A binder for this site on a Streptomyces ANTAR domain-containing protein had to cover a largely nonpolar helical surface while accommodating the charged and polar side chains around it. Burying methionine, leucine and alanine is generally favorable, but taking water away from a nearby glutamate or arginine costs energy unless a partner replaces it.

Target sequence: MSAATGFVRTSVAEECSQRRAVPPDDAAPAKGEGTADPERELLAARVEELSAEVGQLRQALETRPVIDQARGMVMALAPCDAETAWQVLVRVSQHSNVKLRNVAAALVAGAEGTPVPKPVRKNLAAALHSVRSARG

Starting minibinder, 82 residues: QLKKYKKKLEELRRRMKKILEKQGNSEAYKNAEFFMEDWYFELLEKKKKKKKGGETEEEIEEEVFKELISLASFFISILKLL

In silico complex, binder last:
């Protein structure tokens, strides 16, 4: 999980490509408006844009996908590899009739002290028991 | 108090080890400890970035240990169902 999570974060390049760069074809108005240097105004706007992009990118990087966190928890509890942990989460989702993302959110909230709904908790335990039995 | 939380966490770690030993998975405890260590560093980083100017490093670490106690308690609650 941890190694896979690190590689998933390489989507930073996609976040950067979504940035709105200062248009290079934007012909800057001639200076002579008397209030501000046009070049300085463009730079200030660019800095503000980049600051907002950096803030959004940092928030995206800090907001781990809840499913990845839940897989890490399952990998630790079984224990098992990332693929098996994924199958455990899917199985819990199917047997509890709860969407996969909501199963993962419930587990992460459980780690933070929020009670996990009984169907999710019980089906997780059953799936983990099955994984342990198959390992021998 | 930081020492109080550290002591509680150590107690929970010992309980997890005992439960895993009874389940025949005594070596699996290392994976749980590795996950908890990763969780600790991530929480510490997050709280340091949102640090208020008056908080000490001990106060920040105390909050992280409280959250680790929650994680360990959750793990124990799941393991008891196995």
């Amino acid at each position: 999980m941890s190694a896979a999570t690190g590689f998933v974060r390489t989507s930073v390049a996609e976040e950067c490509s979504q940035r709105r760069a200062v248009p290079p074809d934007d012909a800057a108005p001639a200076k002579g408006e008397g209030t501000a240097d046009p070049e300085r105004e463009l730079l200030a706007a660019r800095v503000e844009e980049l600051s907002a992009e950096v803030g959004q990118l940092r928030q995206a990087l800090e907001t781990r996908p809840v499913i990845d966190q839940a897989r890490g928890m399952v990998m630790a509890l079984a224990p098992c590899d990332a693929e098996t942990a994924w199958q455990v989460l899917v199985r819990v989702s199917q047997h509890s009739n709860v969407k996969l993302r909501n199963v993962a959110a419930a587990l992460v909230a459980g780690a933070e002290g929020t009670p996990v709904p009984k169907p999710v908790r019980k089906n997780l335990a059953a799936a983990l028991h099955s994984v342990r039995s198959a390992r021998g | 108090q930081l020492k109080k939380y550290k002591k509680k966490l150590e107690e929970l770690r010992r309980r997890m080890k005992k439960i895993l030993e009874k389940q025949g998975n005594s070596e699996a405890y290392k994976n749980a400890e590795f996950f908890m260590e990763d969780w600790y560093f991530e929480l510490l980083e997050k709280k340091k970035k949102k640090k208020k100017g008056g908080e000490t490093e001990e106060e920040i670490e105390e909050e992280v240990f409280k959250e680790l106690i929650s994680l360990a308690s959750f793990f124990i609650s799941i393991l008891k169902l196995l």

All structures and changes in binding were computed predictions, with nothing measured. Residues belong to the binder unless marked as the target's. At the start, F35 and W39 on helix 2 and L71, F74, F75, I78, L79, L81 and L82 on or just beyond helix 3 formed a hydrophobic face against the target. Each mutant was made from, and compared with, the parent sequence, meaning the best design up to that point.

L79K left predicted affinity greatly diminished versus the parent sequence. L79, late in helix 3, had rested against target L77, and with lysine there the binder could not be placed reliably. Burying a charge against a leucine would plausibly be costly. The edit was dropped.

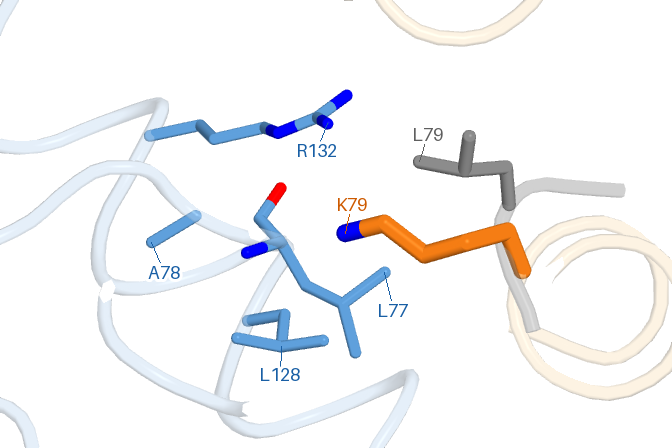
L79K is overlaid on the parent pose, with the old side chain gray, the new one orange, and target L77, A78, L128 and R132 blue. Here and below, any dashes link polar atoms that lie close in one sampled model; some don't hold up in repeat predictions, and the text doesn't count them.

In the N25V/K49N/L79W mutant, the binder's modelled hold on the target was much weaker. The loop residue N25 had grazed target R132 and R135, K49 on helix 2 had formed a salt bridge with target E62, and L79 had met target L77. No dependable arrangement emerged for the mutant. Tryptophan may have been too bulky, or the lost charge may have mattered, but the edits could not be separated, and none was kept.

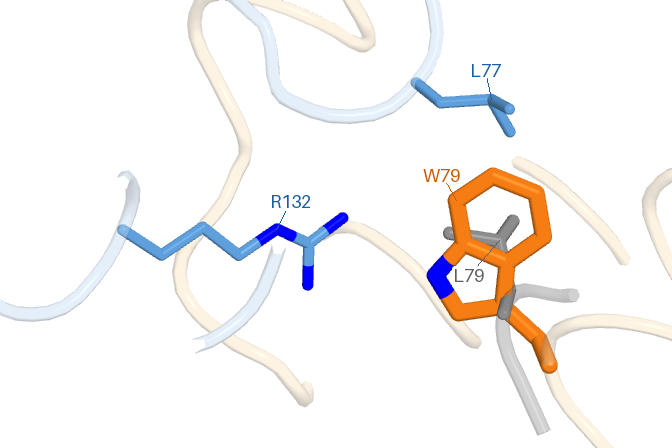
L79W is overlaid on the parent pose beside target L77 and R132.

With D38Y, the binder was predicted to bind the target far more avidly. On helix 2, D38 had lacked a lasting partner, whereas tyrosine brushed target Q69. Elsewhere, N31 settled against target A76 as F35 left it, W39 moved from target A111 to Q69, and S70 traded contact with target E112 for a hydrogen bond to the backbone of target A111. The tyrosine's light contact hardly explained so large a gain, so removing the charge or reseating the neighbors may have contributed. This mutant became the parent sequence.

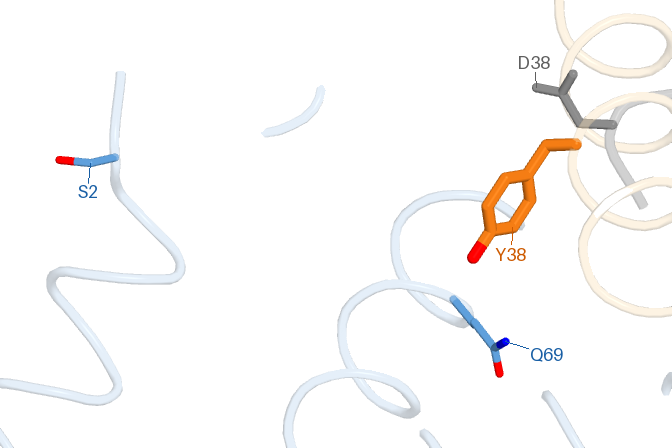
D38Y is shown with target S2 and Q69.

The expected effect of K46Q was much weaker binding. K46, further along helix 2, had made no persistent contact, and glutamine only skimmed target Q69. S70 lost its hydrogen bonds to the backbone of target A111 and G113, and N31 left target A76, although F35, S70 and F74 gained some packing. The lysine may have helped indirectly, through longer-range electrostatics or helix stability, and it was retained.

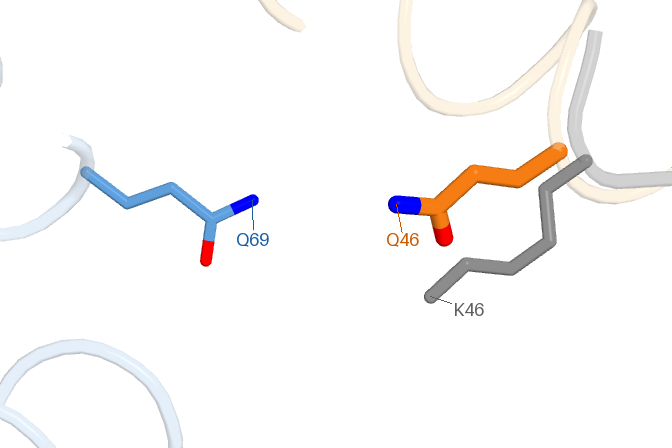
K46Q is shown with target Q69.

The L81F mutant showed far poorer predicted binding. Near the end of helix 3, leucine had lain against target R121 and A125, with a backbone hydrogen bond to target H129. Phenylalanine kept only a glancing contact with target R121, and I78 lost target L124. The rigid ring apparently fitted poorly where the smaller leucine had nestled, so L81 stayed.

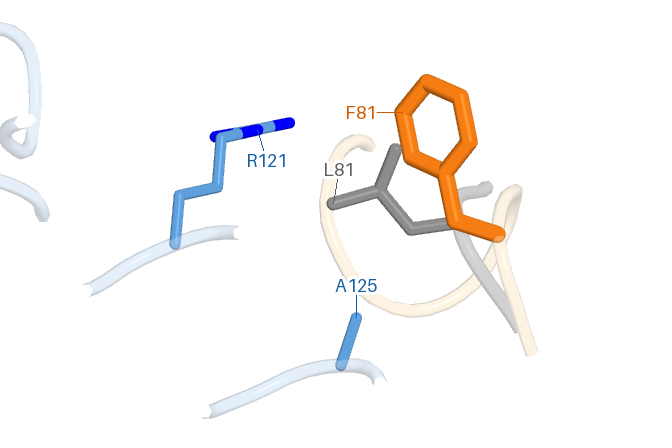
L81F is shown with target R121 and A125.

Much weaker binding to the target was computed for F75L. From helix 3, the phenylalanine had spanned target M73, A76 and L77, while leucine reached only L77 of that patch. New contacts from S70 to target E112 and from F74 to target M73 did not compensate. The position seemed to need the breadth of the ring as well as its hydrophobicity, and the edit was discarded.

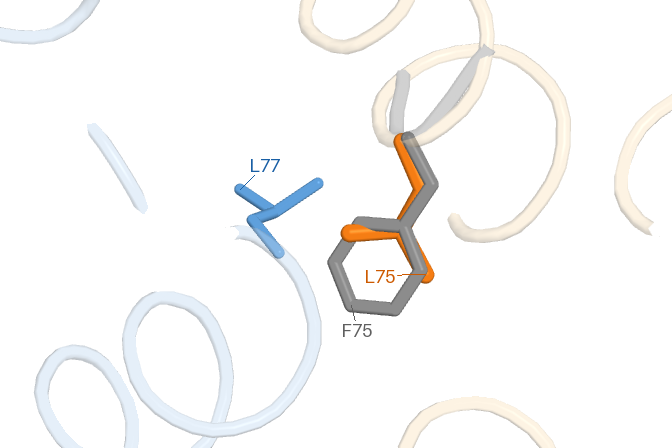
F75L is shown with target L77, the old binder overlaid on the new pose.

Predicted affinity for N31Y/K49R/E67S fell far below that of the parent sequence. N31, on helix 2, had touched target A76 and hydrogen-bonded to the backbone of target M75, whereas tyrosine leaned on target P79. Position 49 remained without a partner, and position 67 on helix 3 still just grazed target A111. The binder shifted, and S70 lost its hydrogen bonds to the target backbone. No single edit could be blamed, and all were dropped.

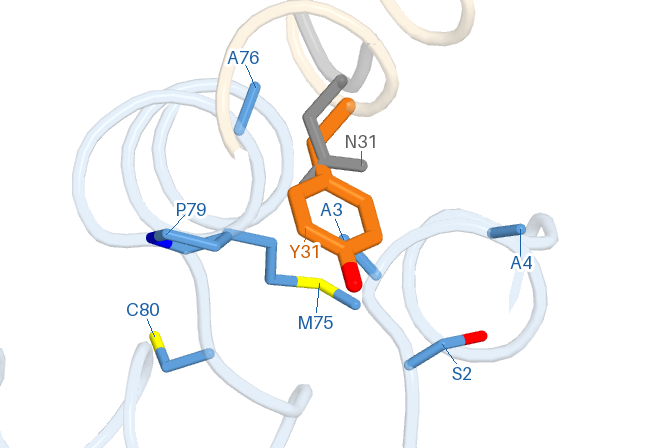
N31Y is shown with target residues including M75, A76, P79 and C80.

In the F74V mutant, the computed hold on the target was far weaker. F74, on helix 3, had sat among target L107, G110, A111 and V116, and valine gave no trustworthy model of the complex. Glycine and alanine leave room on a helix surface for a large ring, and valine was probably too short to fill it, besides being less suited to a helix. F74 was kept.

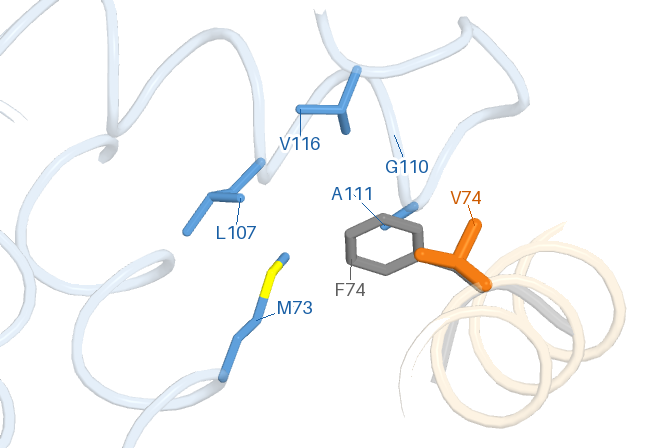
F74V is overlaid on the parent pose among target M73, L107, G110, A111 and V116.

With A32I/E63K/K66Q, the binder was expected to bind more avidly. A32 on helix 2 had scarcely reached target A76, and isoleucine made firm contact with it. Positions 63 and 66 on helix 3 had no lasting target contact before or after. N31 gained target P79 and F35 regained target A76, while F75 lost that alanine and S70 exchanged its hydrogen bonds for contact with target E112. Better coverage of the alanine was a plausible cause, though the charge changes could also have helped. All three edits entered the parent sequence.

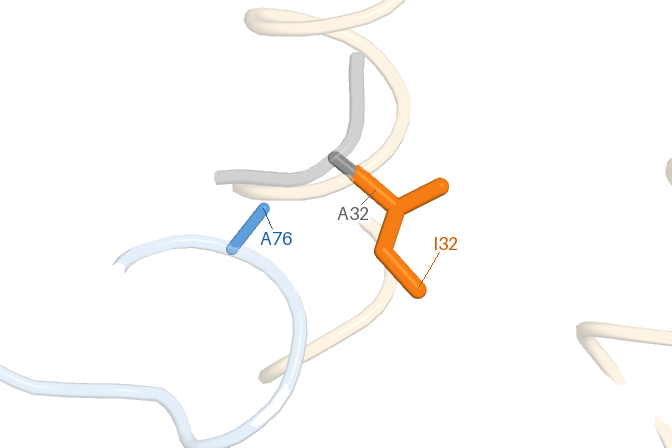
A32I is shown with target A76.

The predicted effect of A28M/E67Y/L79D was that binding became much weaker. A28 on helix 2 had rested on target P79, E67 had skimmed target A111, and L79 had covered target L77. The mutant could not be positioned with any certainty. A carboxylate against leucine was a natural suspect, in line with the earlier losses when L79 was replaced, but the added bulk at 28 or 67 could not be excluded. None was carried forward.

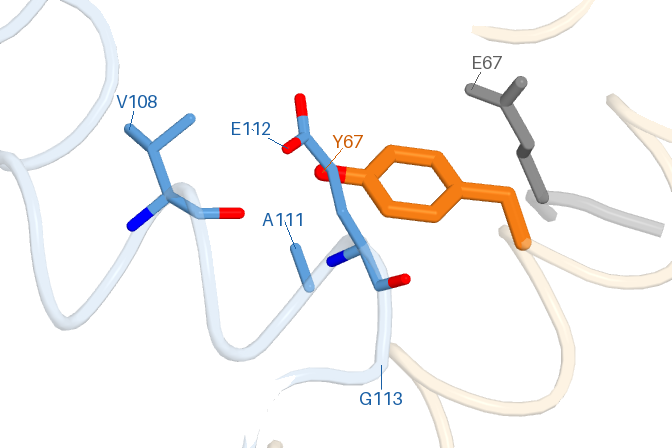
E67Y is overlaid on the parent pose near target V108, A111, E112 and G113.

The N31V mutant showed much poorer modelled binding. Asparagine had contacted target A76 and P79, and valine kept only the alanine. The binder moved, with F74 leaving target L107 and meeting target M73. A short, beta-branched side chain may have seated helix 2 differently, disturbing helix 3 as well. The edit was set aside.

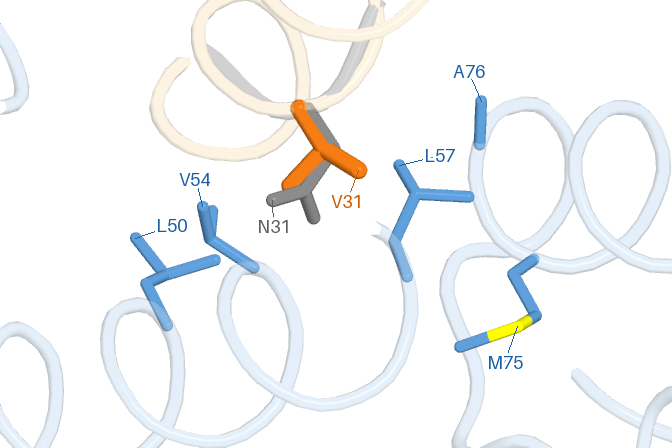
N31V is shown with target residues including M75 and A76, the old binder overlaid on the new pose.

Essentially unaltered binding was computed for N31Y alone. Tyrosine lay against target A76 and P79 just as asparagine had, and F34 picked up a contact with target F7. In this background the ring seemed to be tolerated without adding anything useful, so the parent sequence stood.

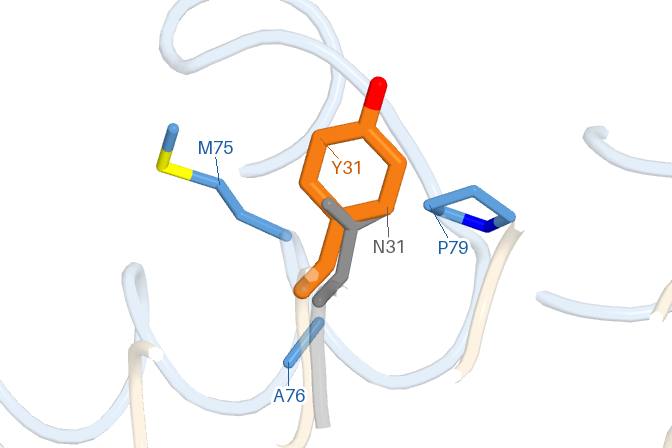
N31Y is shown with target M75, A76 and P79.

N31W roughly retained the predicted affinity of the parent sequence. Tryptophan also reached target A76 and P79, while F35 slipped off that alanine. Tolerance of so large a ring suggested that valine's difficulty had been shape or reach more than lack of space. N31 remained.

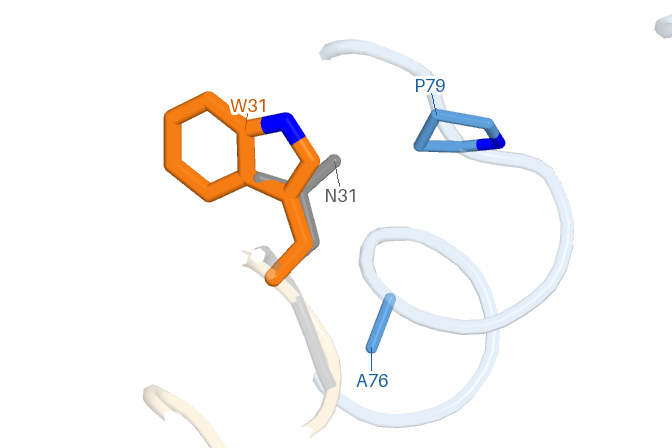
N31W is shown with target A76 and P79, the old binder overlaid on the new pose.

In the L43K mutant, the binder's predicted hold on the target was stronger. Leucine at this helix 2 position had found no regular partner, whereas lysine formed a salt bridge with target E112. Y38 also closed against target Q69 and hydrogen-bonded to it. These polar gains apparently outweighed the approach of E67 to the like-charged target E112, along with lost contacts from F35 to target A76 and from L82 to target H129. L43K joined the parent sequence.

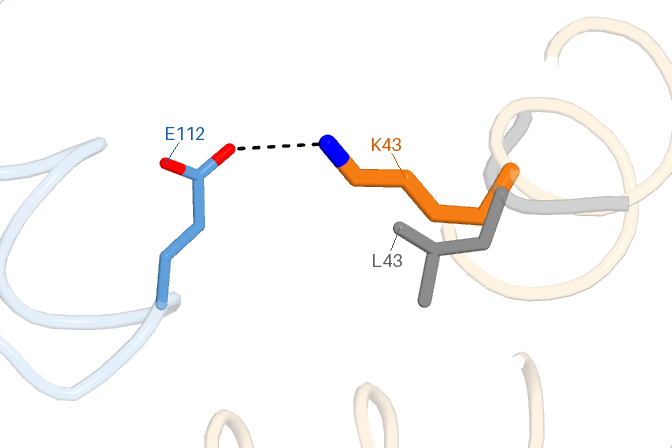
L43K is shown with target E112.

With E42L, the binder was modelled as binding far less avidly. E42 on helix 2 had only brushed target Q69. Leucine pressed against that glutamine, while Y38 lost both its packing and its hydrogen bond there and N31 lost target A76. Leucine may have displaced a better partner, covering an amide to which it could offer no hydrogen bond. E42 was retained.

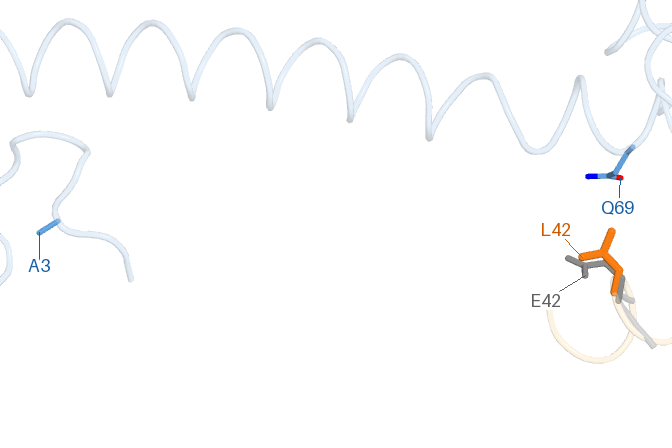
E42L is shown with target A3 and Q69.

The expected effect of N31Y, now in the parent sequence carrying K43, was much weaker binding. Tyrosine kept target P79 but lost target A76, and the binder shifted. Y38 came away from target Q69, and although E67 also moved clear of target E112, that did not compensate. The same edit had been neutral earlier, so tolerance of the ring seemed to depend on the surrounding sequence. It was not adopted.

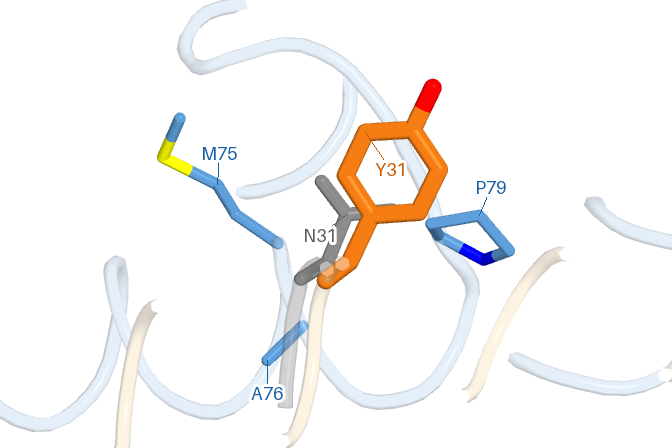
N31Y is shown beside target M75, A76 and P79.

The L9H mutant showed poorer computed binding. Neither residue at this helix 1 position engaged the target consistently, yet Y38 and W39 both lost their contacts with target Q69, even as F35 regained target A76 and L82 regained target H129. A more polar side chain may have disturbed the binder's own packing, though the contacts did not establish that. L9 stayed.

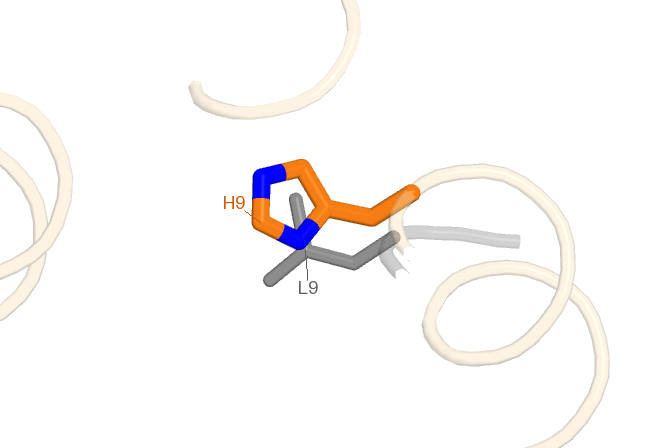
L9H is shown with no target residue close enough to draw.

Computation gave practically unaltered binding for K3E/N31Y/E57D. Positions 3 on helix 1 and 57 on helix 3 had no lasting target contact in either form, and tyrosine preserved asparagine's contacts with target A76 and P79. The contacts did not explain why these companion edits offset the loss seen with N31Y alone. The parent sequence was left as it was.

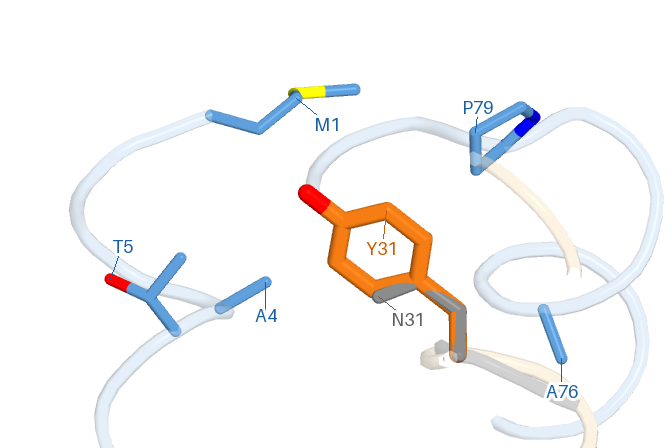
N31Y is shown with target residues including A76 and P79, the old binder overlaid on the new pose.

The best design overall was A32I/D38Y/L43K/E63K/K66Q, which had a confidently modelled interface and far better predicted binding than the start.

Final sequence: QLKKYKKKLEELRRRMKKILEKQGNSEAYKNIEFFMEYWYFEKLEKKKKKKKGGETEEEIEEKVFQELISLASFFISILKLL

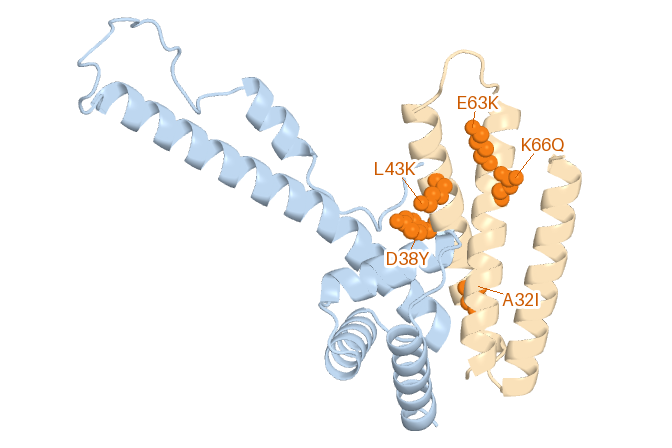
The final complex is shown with the target pale blue, the binder pale orange, and side chains that differ from the start as orange spheres.

The predictions favored a closely fitted hydrophobic face on helix 3. That meant an aromatic ring at 74 among target L107, G110, A111 and V116, another at 75 across target M73 and L77, leucine at 79 against target L77, and leucine at 81 against target R121 and A125. Shrinking either ring, charging position 79 or putting phenylalanine at 81 was heavily penalized. F35, W39, I78 and L82 extended this face, and Q23, N25, S70 and L71 supplied hydrogen bonds, though none of these was tested individually.

On helix 2, the predictions favored tyrosine at 38 to pair with target Q69 and lysine at 43 to pair with target E112. Isoleucine at 32 over target A76 was supported only as part of a combined change. Position 31 did best when it reached both target A76 and P79, with asparagine the safest choice and aromatic rings neutral at best. The predictions also argued against leucine at 42, which appeared to compete for target Q69, and against treating K46 or L9 as free to change merely because they lacked a direct contact.